A nanobody against the helical face of an ATP-cone domain

How do you get a set of flexible loops to settle on a surface where greasy side chains sit among charged ones? Covering hydrocarbon releases ordered water, but covering a charge strips away water that it would rather keep. That is the problem posed by this largely helical site on an ATP-cone domain-containing protein from Candidatus Woesebacteria.

Here is the target: MTLAVLKRDGTTEDWDSEKVRRSIVSSGGTTEEGESITKLIEVWAHRFAENDVVKSVDVKAKVIELMKAVNSAFTTAYEEYQKVR

And here is the starting nanobody: QVQLAESGGGLVQAGGSLRLSCAASGRDFIILAMGWFRQAPGKERDFVAGIILVSGRTYYADSVKGRFTITRDNYKNTLYLQMDSLKPEDTAVYYCKGIGFDLRTYPVLEVWGQGTLVTVSS

In silico complex, binder last:
């Protein structure tokens, strides 16, 4: 089954996991995070897709959600402490 | 849905050691990160140690750095906290926390275990 991405302009493109991986790394993720999170996004996208199509905005939102969860999972206490200062 | 079960708590003399375990179980759920928190009587729940499972990065509260070690066994899907050089101030209920990705419902969820009591006597 071929997964496709519906862009905001109404066009579609084939799913490209490498594009997702590069966006994660360029956003500050490690190489390992890029590879691992991309696999998770791919699994999610296949299950979330309707008629093998997923919206690009939903992919971007899910990537941001996972990156936020990974990068702030256990540093929240230190961030809140430092914000008070 | 994922469940976390802590074990390994107990009574130990100051200077002693304990090893806590947190076993994760469930289906259609991927654990992104796991960690340990503790709550002493009358206090808020404080971070102890954590690991980001997708990268292997570890984090420690300053009060336990050098004394506690977090490790994992991916085969058993189990998180460990080795606690050495224990002090009376380490007395608390220790909770395992998991950060999960639910493949069916889409939100990132926090999951907590029920806790295991560690008592360090002077």
């Amino acid at each position: 089954m071929t997964l496709a991405v519906l862009k905001r302009d109404g066009t579609t493109e084939d799913w490209d996991s490498e594009k997702v991986r590069r966006s994660i790394v360029s956003s500050g993720g490690t190489t390992e995070e890029g590879e691992s999170i991309t696999k998770l996004i791919e699994v999610w996208a296949h299950r979330f897709a309707e008629n093998d199509v997923v919206k690009s905005v939903d992919v971007k939102a899910k990537v941001i959600e996972l990156m936020k969860a990974v990068n702030s999972a256990f540093t929240t206490a230190y961030e809140e402490y430092q914000k008070v200062r | 849905q994922v469940q976390l079960a802590e074990s390994g708590g107990g009574l130990v003399q100051a200077g002693g050691s304990l090893r806590l375990s947190c076993a994760a179980s469930g289906r259609d759920f991927i654990i992104l990160a796991m960690g340990w928190f503790r709550q002493a009587p009358g206090k808020e729940r404080d971070f102890v140690a954590g690991i980001i499972l997708v990268s292997g990065r570890t984090y420690y509260a300053d009060s336990v750095k050098g004394r506690f070690t977090i490790t994992r066994d991916n085969y058993k899907n189990t998180l460990y906290l080795q606690m050495d050089s224990l002090k009376p101030e380490d007395t608390a209920v220790y909770y395992c926390k998991g950060i999960g990705f639910d493949l069916r419902t889409y939100p990132v969820l926090e999951v907590w275990g029920q806790g295991t009591l560690v008592t360090v006597s002077s």

Every structure and outcome you will meet is computed, so better and worse refer to predictions and never to measured affinities. Numbering runs sequentially along each chain, without an antibody scheme, and the nanobody's three binding loops are CDR1, CDR2 and CDR3. Each trial makes substitutions in the parent sequence, meaning the best design so far, and is compared with it.

Trial 1 changes proline 107 to arginine in CDR3. We cannot say what the proline touches, because the starting design has no reliable placement on the target. The prediction flags a large gain in affinity, and this becomes the parent sequence. The binder now docks, with Arg107 close to the target's Lys62. Two neighbouring positive charges hardly explain a gain, so perhaps removing the proline frees the loop's backbone to fit.

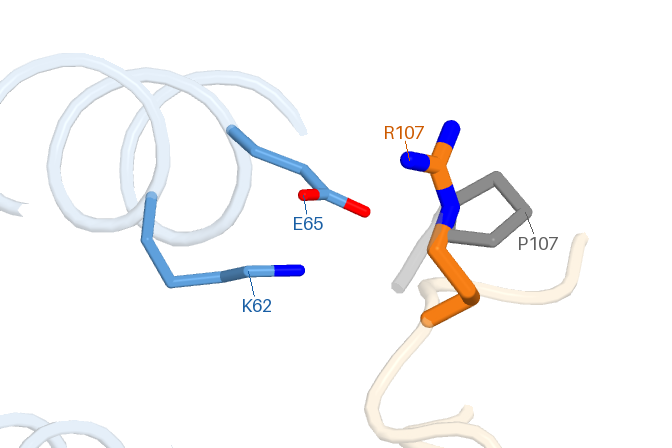
Proline 107 to arginine near the target's Lys62 and Glu65, with the old side chain gray, the new one orange and target residues blue. Here and below, any dashes link polar atoms that lie close in one sampled model; only those that persist from model to model count as bonds in the text.

Trial 2 changes leucine 32 to arginine in CDR1 and threonine 105 to serine in CDR3. The leucine rests on the target's Val70, and the threonine grazes its Phe48. Following these substitutions, predicted binding is severely impaired, and the parent stays. No convincing pose remains. A charge forced against hydrocarbon is a plausible cause, though the two changes are not separated.

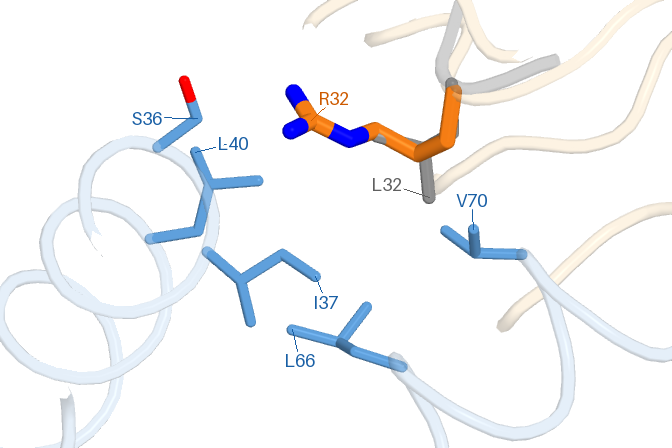
Leucine 32 to arginine, laid onto the parent's pose, beside the target's Leu40, Leu66 and Val70.

Trial 3 changes isoleucine 30 to phenylalanine in CDR1, with isoleucine 51 to proline and isoleucine 52 to tryptophan in CDR2. The first two brush the target's Leu40 and Phe74 respectively, while Ile52 lies against its Glu33, Val70 and Phe74. Modelled affinity worsens, so we keep the parent. Phe30 and Pro51 press closer to their partners, but Trp52 finds no steady contact. The pose shifts, and the binder's Val108 loses a backbone hydrogen bond to the target's Glu65. The reshaped loops may no longer fit together on the site.

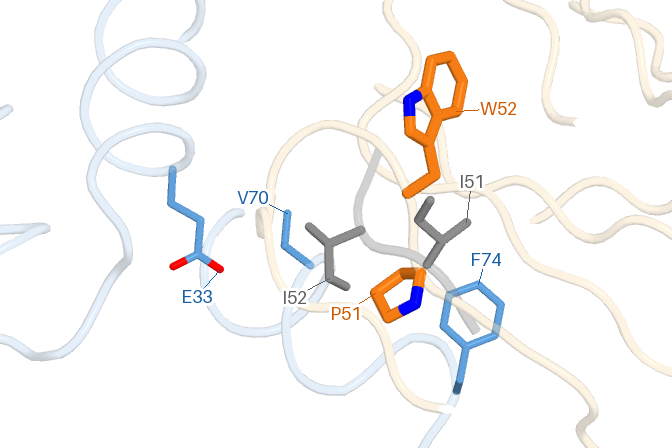
Isoleucine 52 to tryptophan and isoleucine 51 to proline, with the target's Glu33, Val70 and Phe74.

Trial 4 changes isoleucine 52 to threonine, valine 54 to tryptophan and tyrosine 59 to leucine, around CDR2. Ile52 has the three partners we just met, Val54 sits on the target's Glu33 and Ser36, and Tyr59 skims its Phe74. Put simply, this binder is expected to stick less tightly, and it is dropped. Trp54 spreads onto the target's Glu32 and Ile37, and Leu59 leans into Phe74, but Thr52 keeps only Phe74 and the binder's Ser55 leaves Glu33. The added bulk may cover a polar patch without satisfying it.

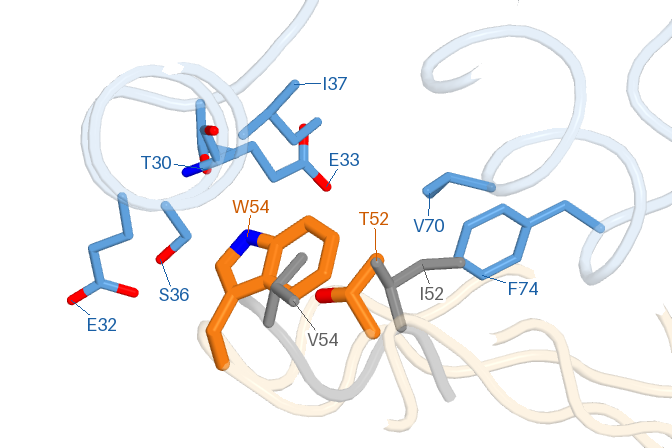
Valine 54 to tryptophan and isoleucine 52 to threonine, with target residues including Glu33, Ser36 and Phe74.

Trial 5 changes arginine 57 to asparagine in CDR2 and arginine 107 to tyrosine. Arg57 touches the target's Thr30 and forms a salt bridge with its Glu33, while Arg107 sits near its Lys62. The forecast is little change in affinity, and the parent stands. The salt bridge and Ser55's hydrogen bond to Glu33 disappear, and Tyr107 only grazes the target's Lys62 and Glu65. Either neither arginine matters much, or relieving a repulsion offsets losing an attraction.

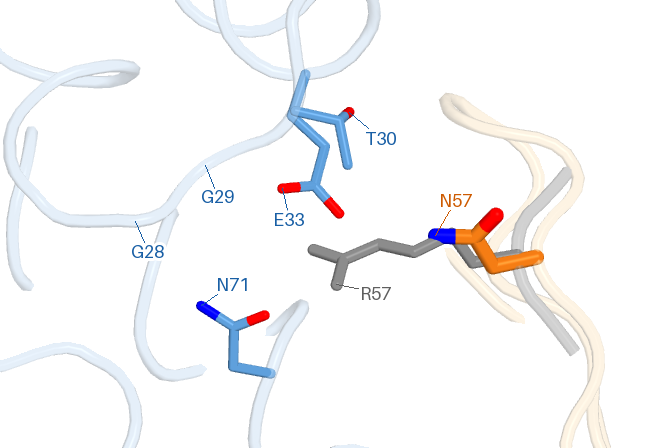
Arginine 57 to asparagine, near the target's Thr30, Glu33 and Asn71.

Trial 6 changes isoleucine 30 to leucine and, in CDR2, glycine 50 to aspartate. The old residues lightly touch the target's Leu40 and Phe74 respectively. The modelled complex shows weaker binding, and neither change is kept. Leu30 behaves much like isoleucine, but Asp50 meets the target's Ala73, and the binder's framework residue Phe47 comes off Phe74. A carboxylate on this nonpolar patch is the likelier culprit.

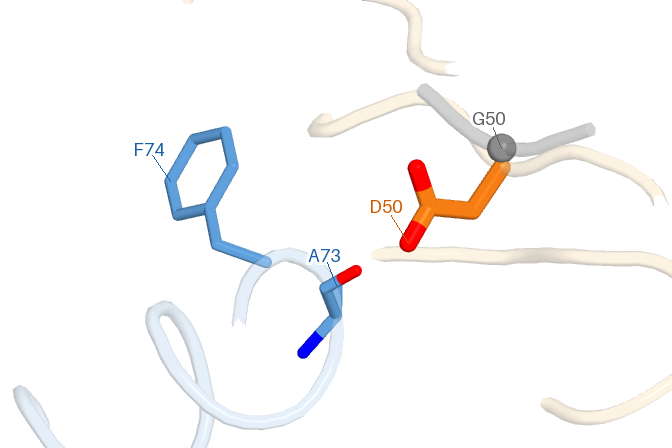
Glycine 50 to aspartate, beside the target's Ala73 and Phe74.

Trial 7 changes leucine 32 to tyrosine and, in CDR3, isoleucine 99 to lysine. Leu32 covers the target's Val70, and Ile99 covers its Ala69 and Ala73. Predicted affinity falls sharply, and the parent is retained. There is no dependable pose to inspect. Both substitutions bring polar groups to a hydrocarbon surface, so either could be responsible.

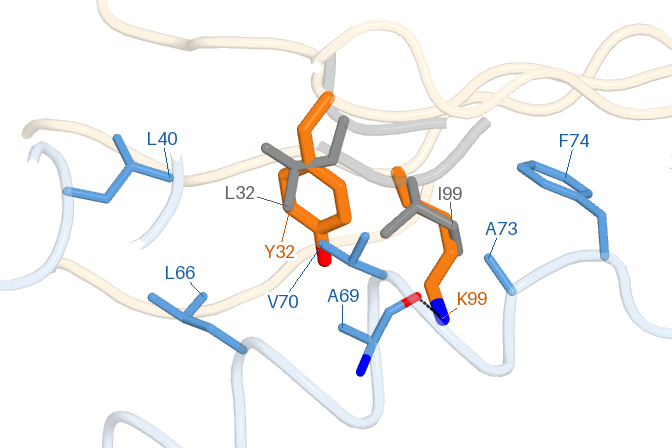
Isoleucine 99 to lysine and leucine 32 to tyrosine, with target residues including Ala69, Val70 and Ala73.

Trial 8 changes only valine 54 to histidine, where the valine contacts the target's Glu33 and Ser36. This binder is predicted to hold less tightly and is set aside. His54 keeps just Ser36, Ser55 loses its hydrogen bond to Glu33, and the binder's Tyr106 leaves the target's Phe48. Together with the tryptophan, this suggests that rings fit poorly at position 54.

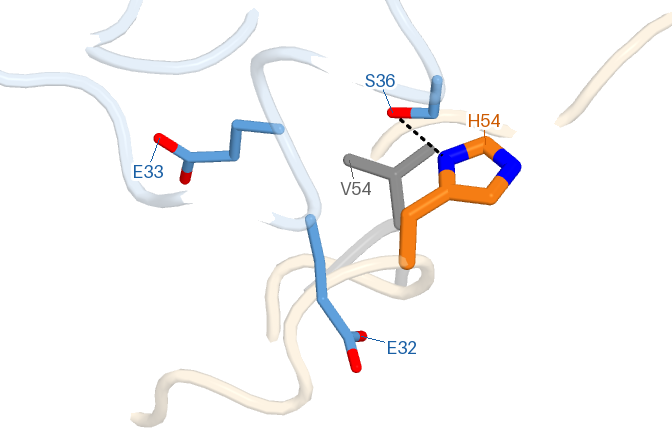
Valine 54 to histidine, with the target's Glu32, Glu33 and Ser36.

Trial 9 changes isoleucine 99 to glycine, removing the side chain that lies on the target's Ala69 and Ala73. The calculation flags no real change in affinity, so the parent continues. Gly99 makes only glancing contact, but the binder's Phe37 and Arg45 reach the target's Thr76, and its Lys97 settles against the target's Ser72. Those contacts may compensate.

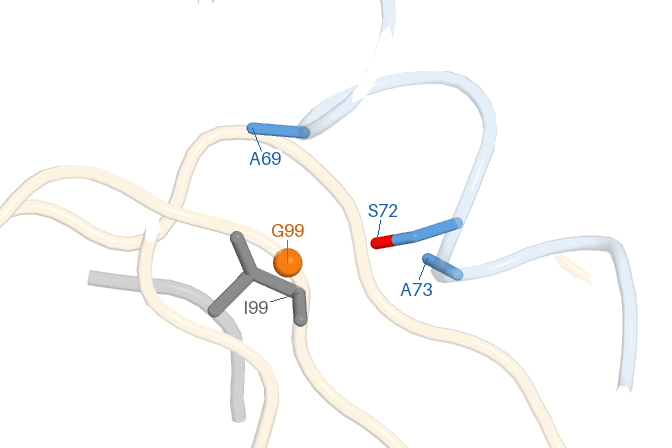
Isoleucine 99 to glycine, over the target's Ala69, Ser72 and Ala73.

Trial 10 changes isoleucine 52 to leucine, at the position touching the target's Glu33, Val70 and Phe74. Following the swap, computed binding is essentially unchanged, and we stay with isoleucine. Leu52 keeps Val70 and Phe74, while the binder's Ser55 and Arg57 lose their bonds to Glu33. Those polar links appear dispensable, perhaps because water replaces them easily.

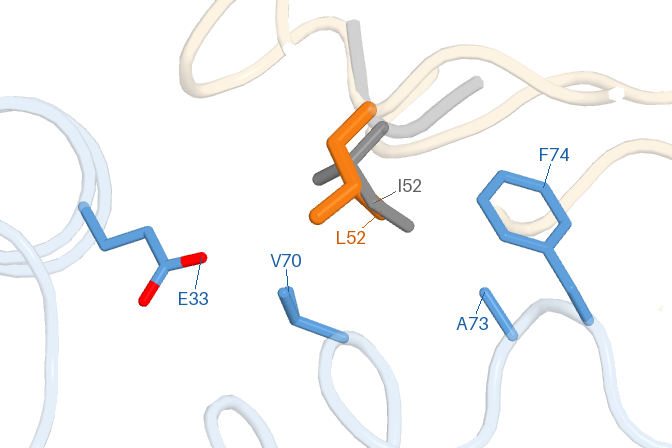
Isoleucine 52 to leucine, with the target's Glu33, Val70, Ala73 and Phe74.

Trial 11 changes leucine 32 to phenylalanine, again at the contact with the target's Val70. Expected affinity declines, and leucine stays. Phe32 reaches the target's Leu66 as well as Val70, but the binder's Tyr106 parts from the target's Phe48. Hydrophobicity alone is apparently not enough, and the larger ring may disturb the fit of CDR3.

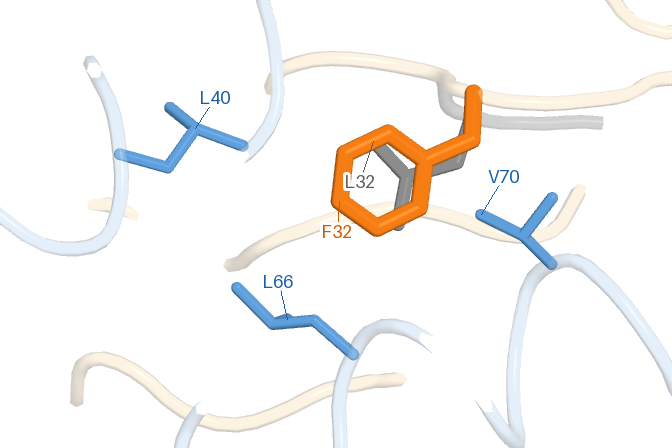
Leucine 32 to phenylalanine, among the target's Leu40, Leu66 and Val70.

Trial 12 changes leucine 32 to tyrosine and, at the base of CDR3, lysine 97 to arginine. The leucine sits on the target's Val70, and the lysine brushes its Ser72 and Ala73. In short, the model expects a much looser grip, and the pair is rejected. Again the binder has no settled placement. Tyrosine is never tried alone, but every variant that replaces Leu32 fares worse, which points to a snug, nonpolar space.

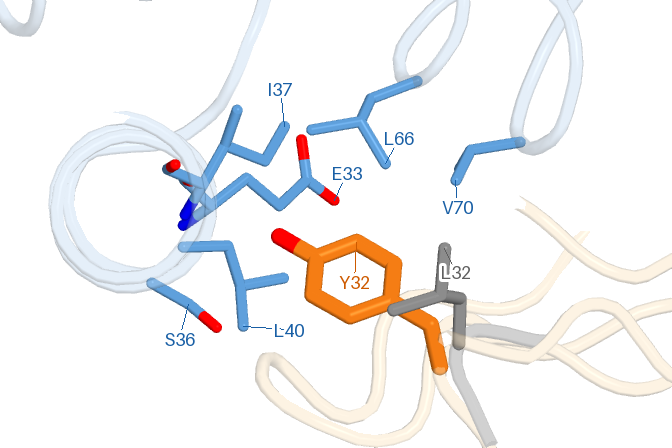
Leucine 32 to tyrosine, with target residues including Leu40, Leu66 and Val70.

Trial 13 changes isoleucine 99 to leucine, above the target's Ala69 and Ala73. Predicted affinity barely moves, and the parent remains. Leu99 holds Ala69, and the binder's Arg57 again gives up its salt bridge to the target's Glu33 at no evident cost. Position 99 seems tolerant of different uncharged shapes.

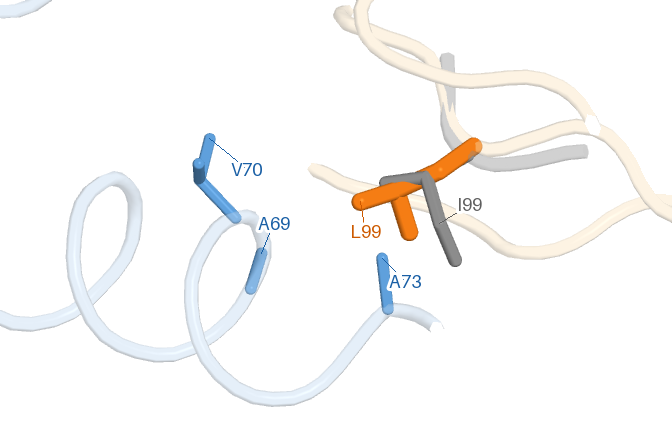
Isoleucine 99 to leucine, with the target's Ala69, Val70 and Ala73.

Trial 14 changes isoleucine 52 to asparagine and, in CDR3, glutamate 110 to glycine. Ile52 contacts the target's Glu33, Val70 and Phe74, whereas Glu110 has no steady partner. The modelled complex shows improved binding, and both substitutions enter the parent sequence. Asn52 hydrogen bonds to the target's Glu33, Asn71 and Val70 backbone while still resting on Val70, which the binder's Val54 now also reaches. An amide may suit this border between polar and greasy surface. Gly110 makes no steady contact, but removing a negative charge near an acidic target could also help.

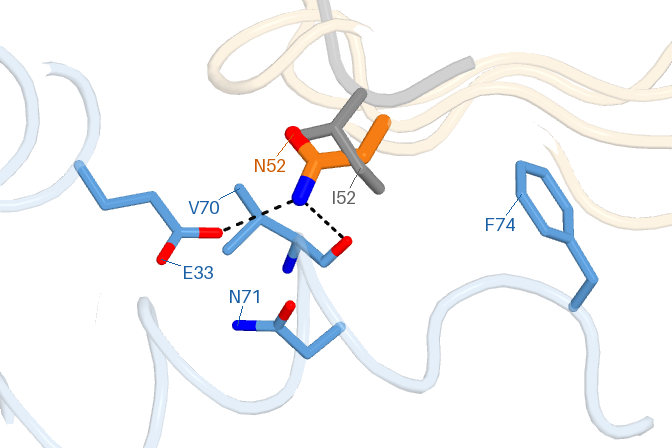
Isoleucine 52 to asparagine, with the target's Glu33, Val70, Asn71 and Phe74.

Trial 15 changes glycine 100 to isoleucine and tyrosine 106 to phenylalanine, both in CDR3. Gly100 has no lasting contact. Tyr106 lies against the target's Val43, Trp44 and Arg47, and its backbone hydrogen bonds to the target's Lys62. Computed affinity improves, and both are carried forward. Phe106 keeps the same partners and Ile100 adds none, so the contacts do not explain the gain. Shedding a hydroxyl or stiffening the loop might.

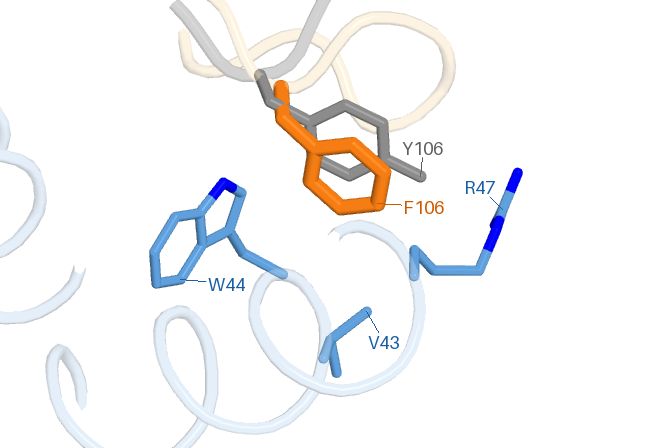
Tyrosine 106 to phenylalanine, against the target's Val43, Trp44 and Arg47.

Trial 16 changes alanine 33 to valine in CDR1 and isoleucine 99 to threonine. The alanine grazes the target's Ala69 and Phe74, and the isoleucine covers its Ala69 and Ala73. This binder should stick about as before, by prediction, so the parent holds. Val33 meets the target's Val70 and Thr99 just reaches Ala69, but the pose shifts and the binder's Asn52 loses its packing on Val70 and its bond to Asn71. One contact seems to be traded for others.

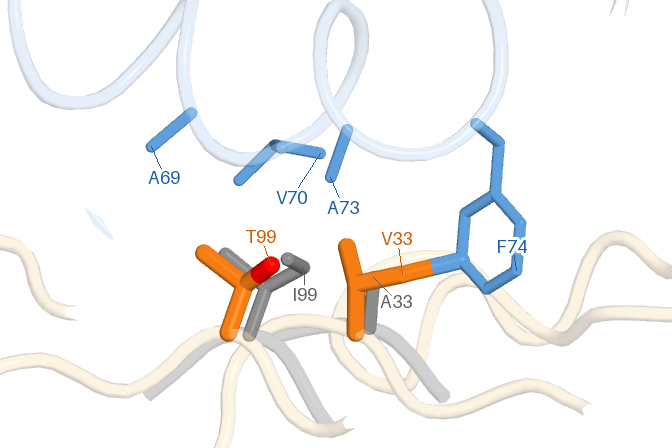
Alanine 33 to valine and isoleucine 99 to threonine, with the target's Ala69, Val70, Ala73 and Phe74.

Trial 17 changes tyrosine 59 to glutamine, phenylalanine 101 to leucine and arginine 107 to lysine. In the current parent, Tyr59 skims the target's Asn71, Phe101 in CDR3 lies on its Leu40 and Leu66, and Arg107 brushes its Glu65. The prediction flags an affinity gain, and all three are adopted. Gln59 rests on the target's Phe74, while Leu101 and Lys107 keep the old partners. The binder's Ile30 and Phe106 close onto Leu40, and the backbone of its Leu103 hydrogen bonds to the target's Arg47. The smaller leucine may let its neighbours approach, though no single substitution can take the credit.

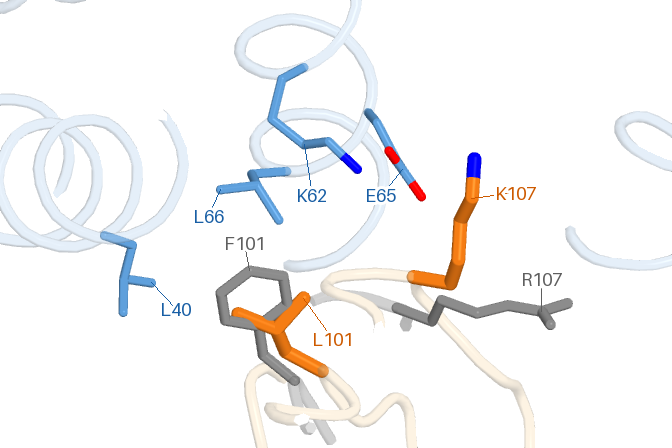
Phenylalanine 101 to leucine and arginine 107 to lysine, with the target's Leu40, Lys62, Glu65 and Leu66.

Trial 18 changes threonine 105 to asparagine and glycine 110 to tyrosine. The old residues just reach the target's Phe48 and Glu79 respectively. Afterwards, modelled binding is much the same, and neither is retained. Asn105 still only grazes Phe48, while Tyr110 lies across the target's Ser72 and Glu79. Extra contact at this polar edge apparently buys little.

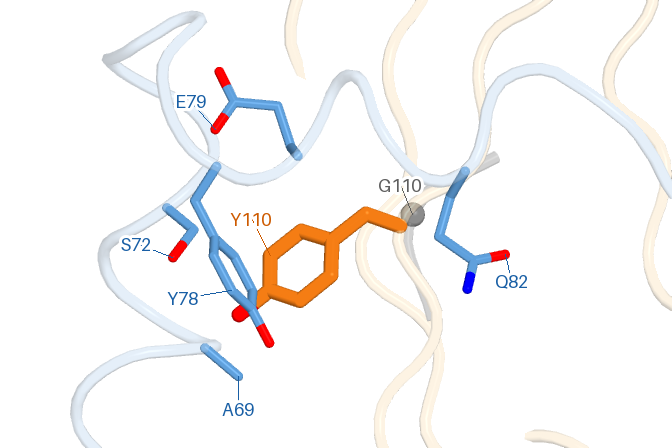
Glycine 110 to tyrosine, near target residues including Ser72, Tyr78 and Glu79.

The best design overall is therefore the one from trial 17. It carries Asn52, Gln59, Ile100, Leu101, Phe106, Lys107 and Gly110, has a confidently modelled interface, and is predicted to bind far better than the start.

Its sequence is: QVQLAESGGGLVQAGGSLRLSCAASGRDFIILAMGWFRQAPGKERDFVAGINLVSGRTQYADSVKGRFTITRDNYKNTLYLQMDSLKPEDTAVYYCKGIILDLRTFKVLGVWGQGTLVTVSS

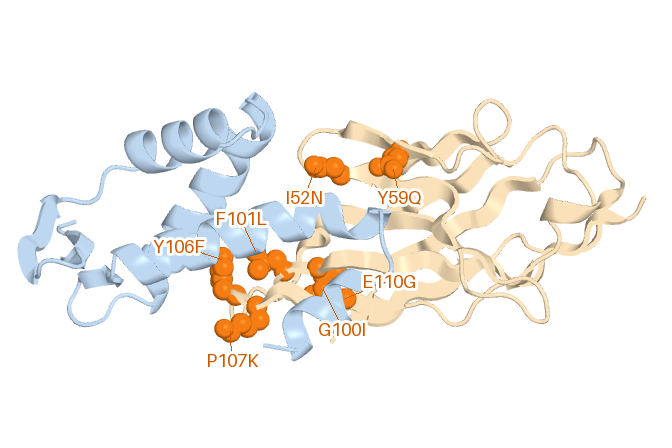
The whole final complex, with the target pale blue, the binder pale orange and the side chains that differ from the start as orange spheres.

So what does this target want? The predictions favor a well-fitted hydrophobic centre. That means leucine at binder position 32 against the target's Val70, leucine at 101 on its Leu40 and Leu66, and phenylalanine at 106 against its Leu40, Val43, Trp44 and Phe48. Around this centre, the binder's CDR3 backbone hydrogen bonds to the target's Arg47, Lys62 and Glu65, and the framework's Phe37, Phe47 and Trp112 cover the target's Phe74 to Thr76.

In CDR2, the predictions favor a small amide at 52, able to bond to the target's Glu33 while touching its Val70, and a compact valine at 54. The choices at 52, 101 and 106 all arrived with other substitutions, so their individual worth is uncertain. Binder positions 99 and 110 look forgiving, and the salt bridge from 57 looks optional.

The predictions argue against proline at 107, larger or charged residues at 32, rings at 54 and, more tentatively, an acid at 50. Across these models, a side chain that fits and leaves its neighbours in place tends to do better than one that simply touches more of the target.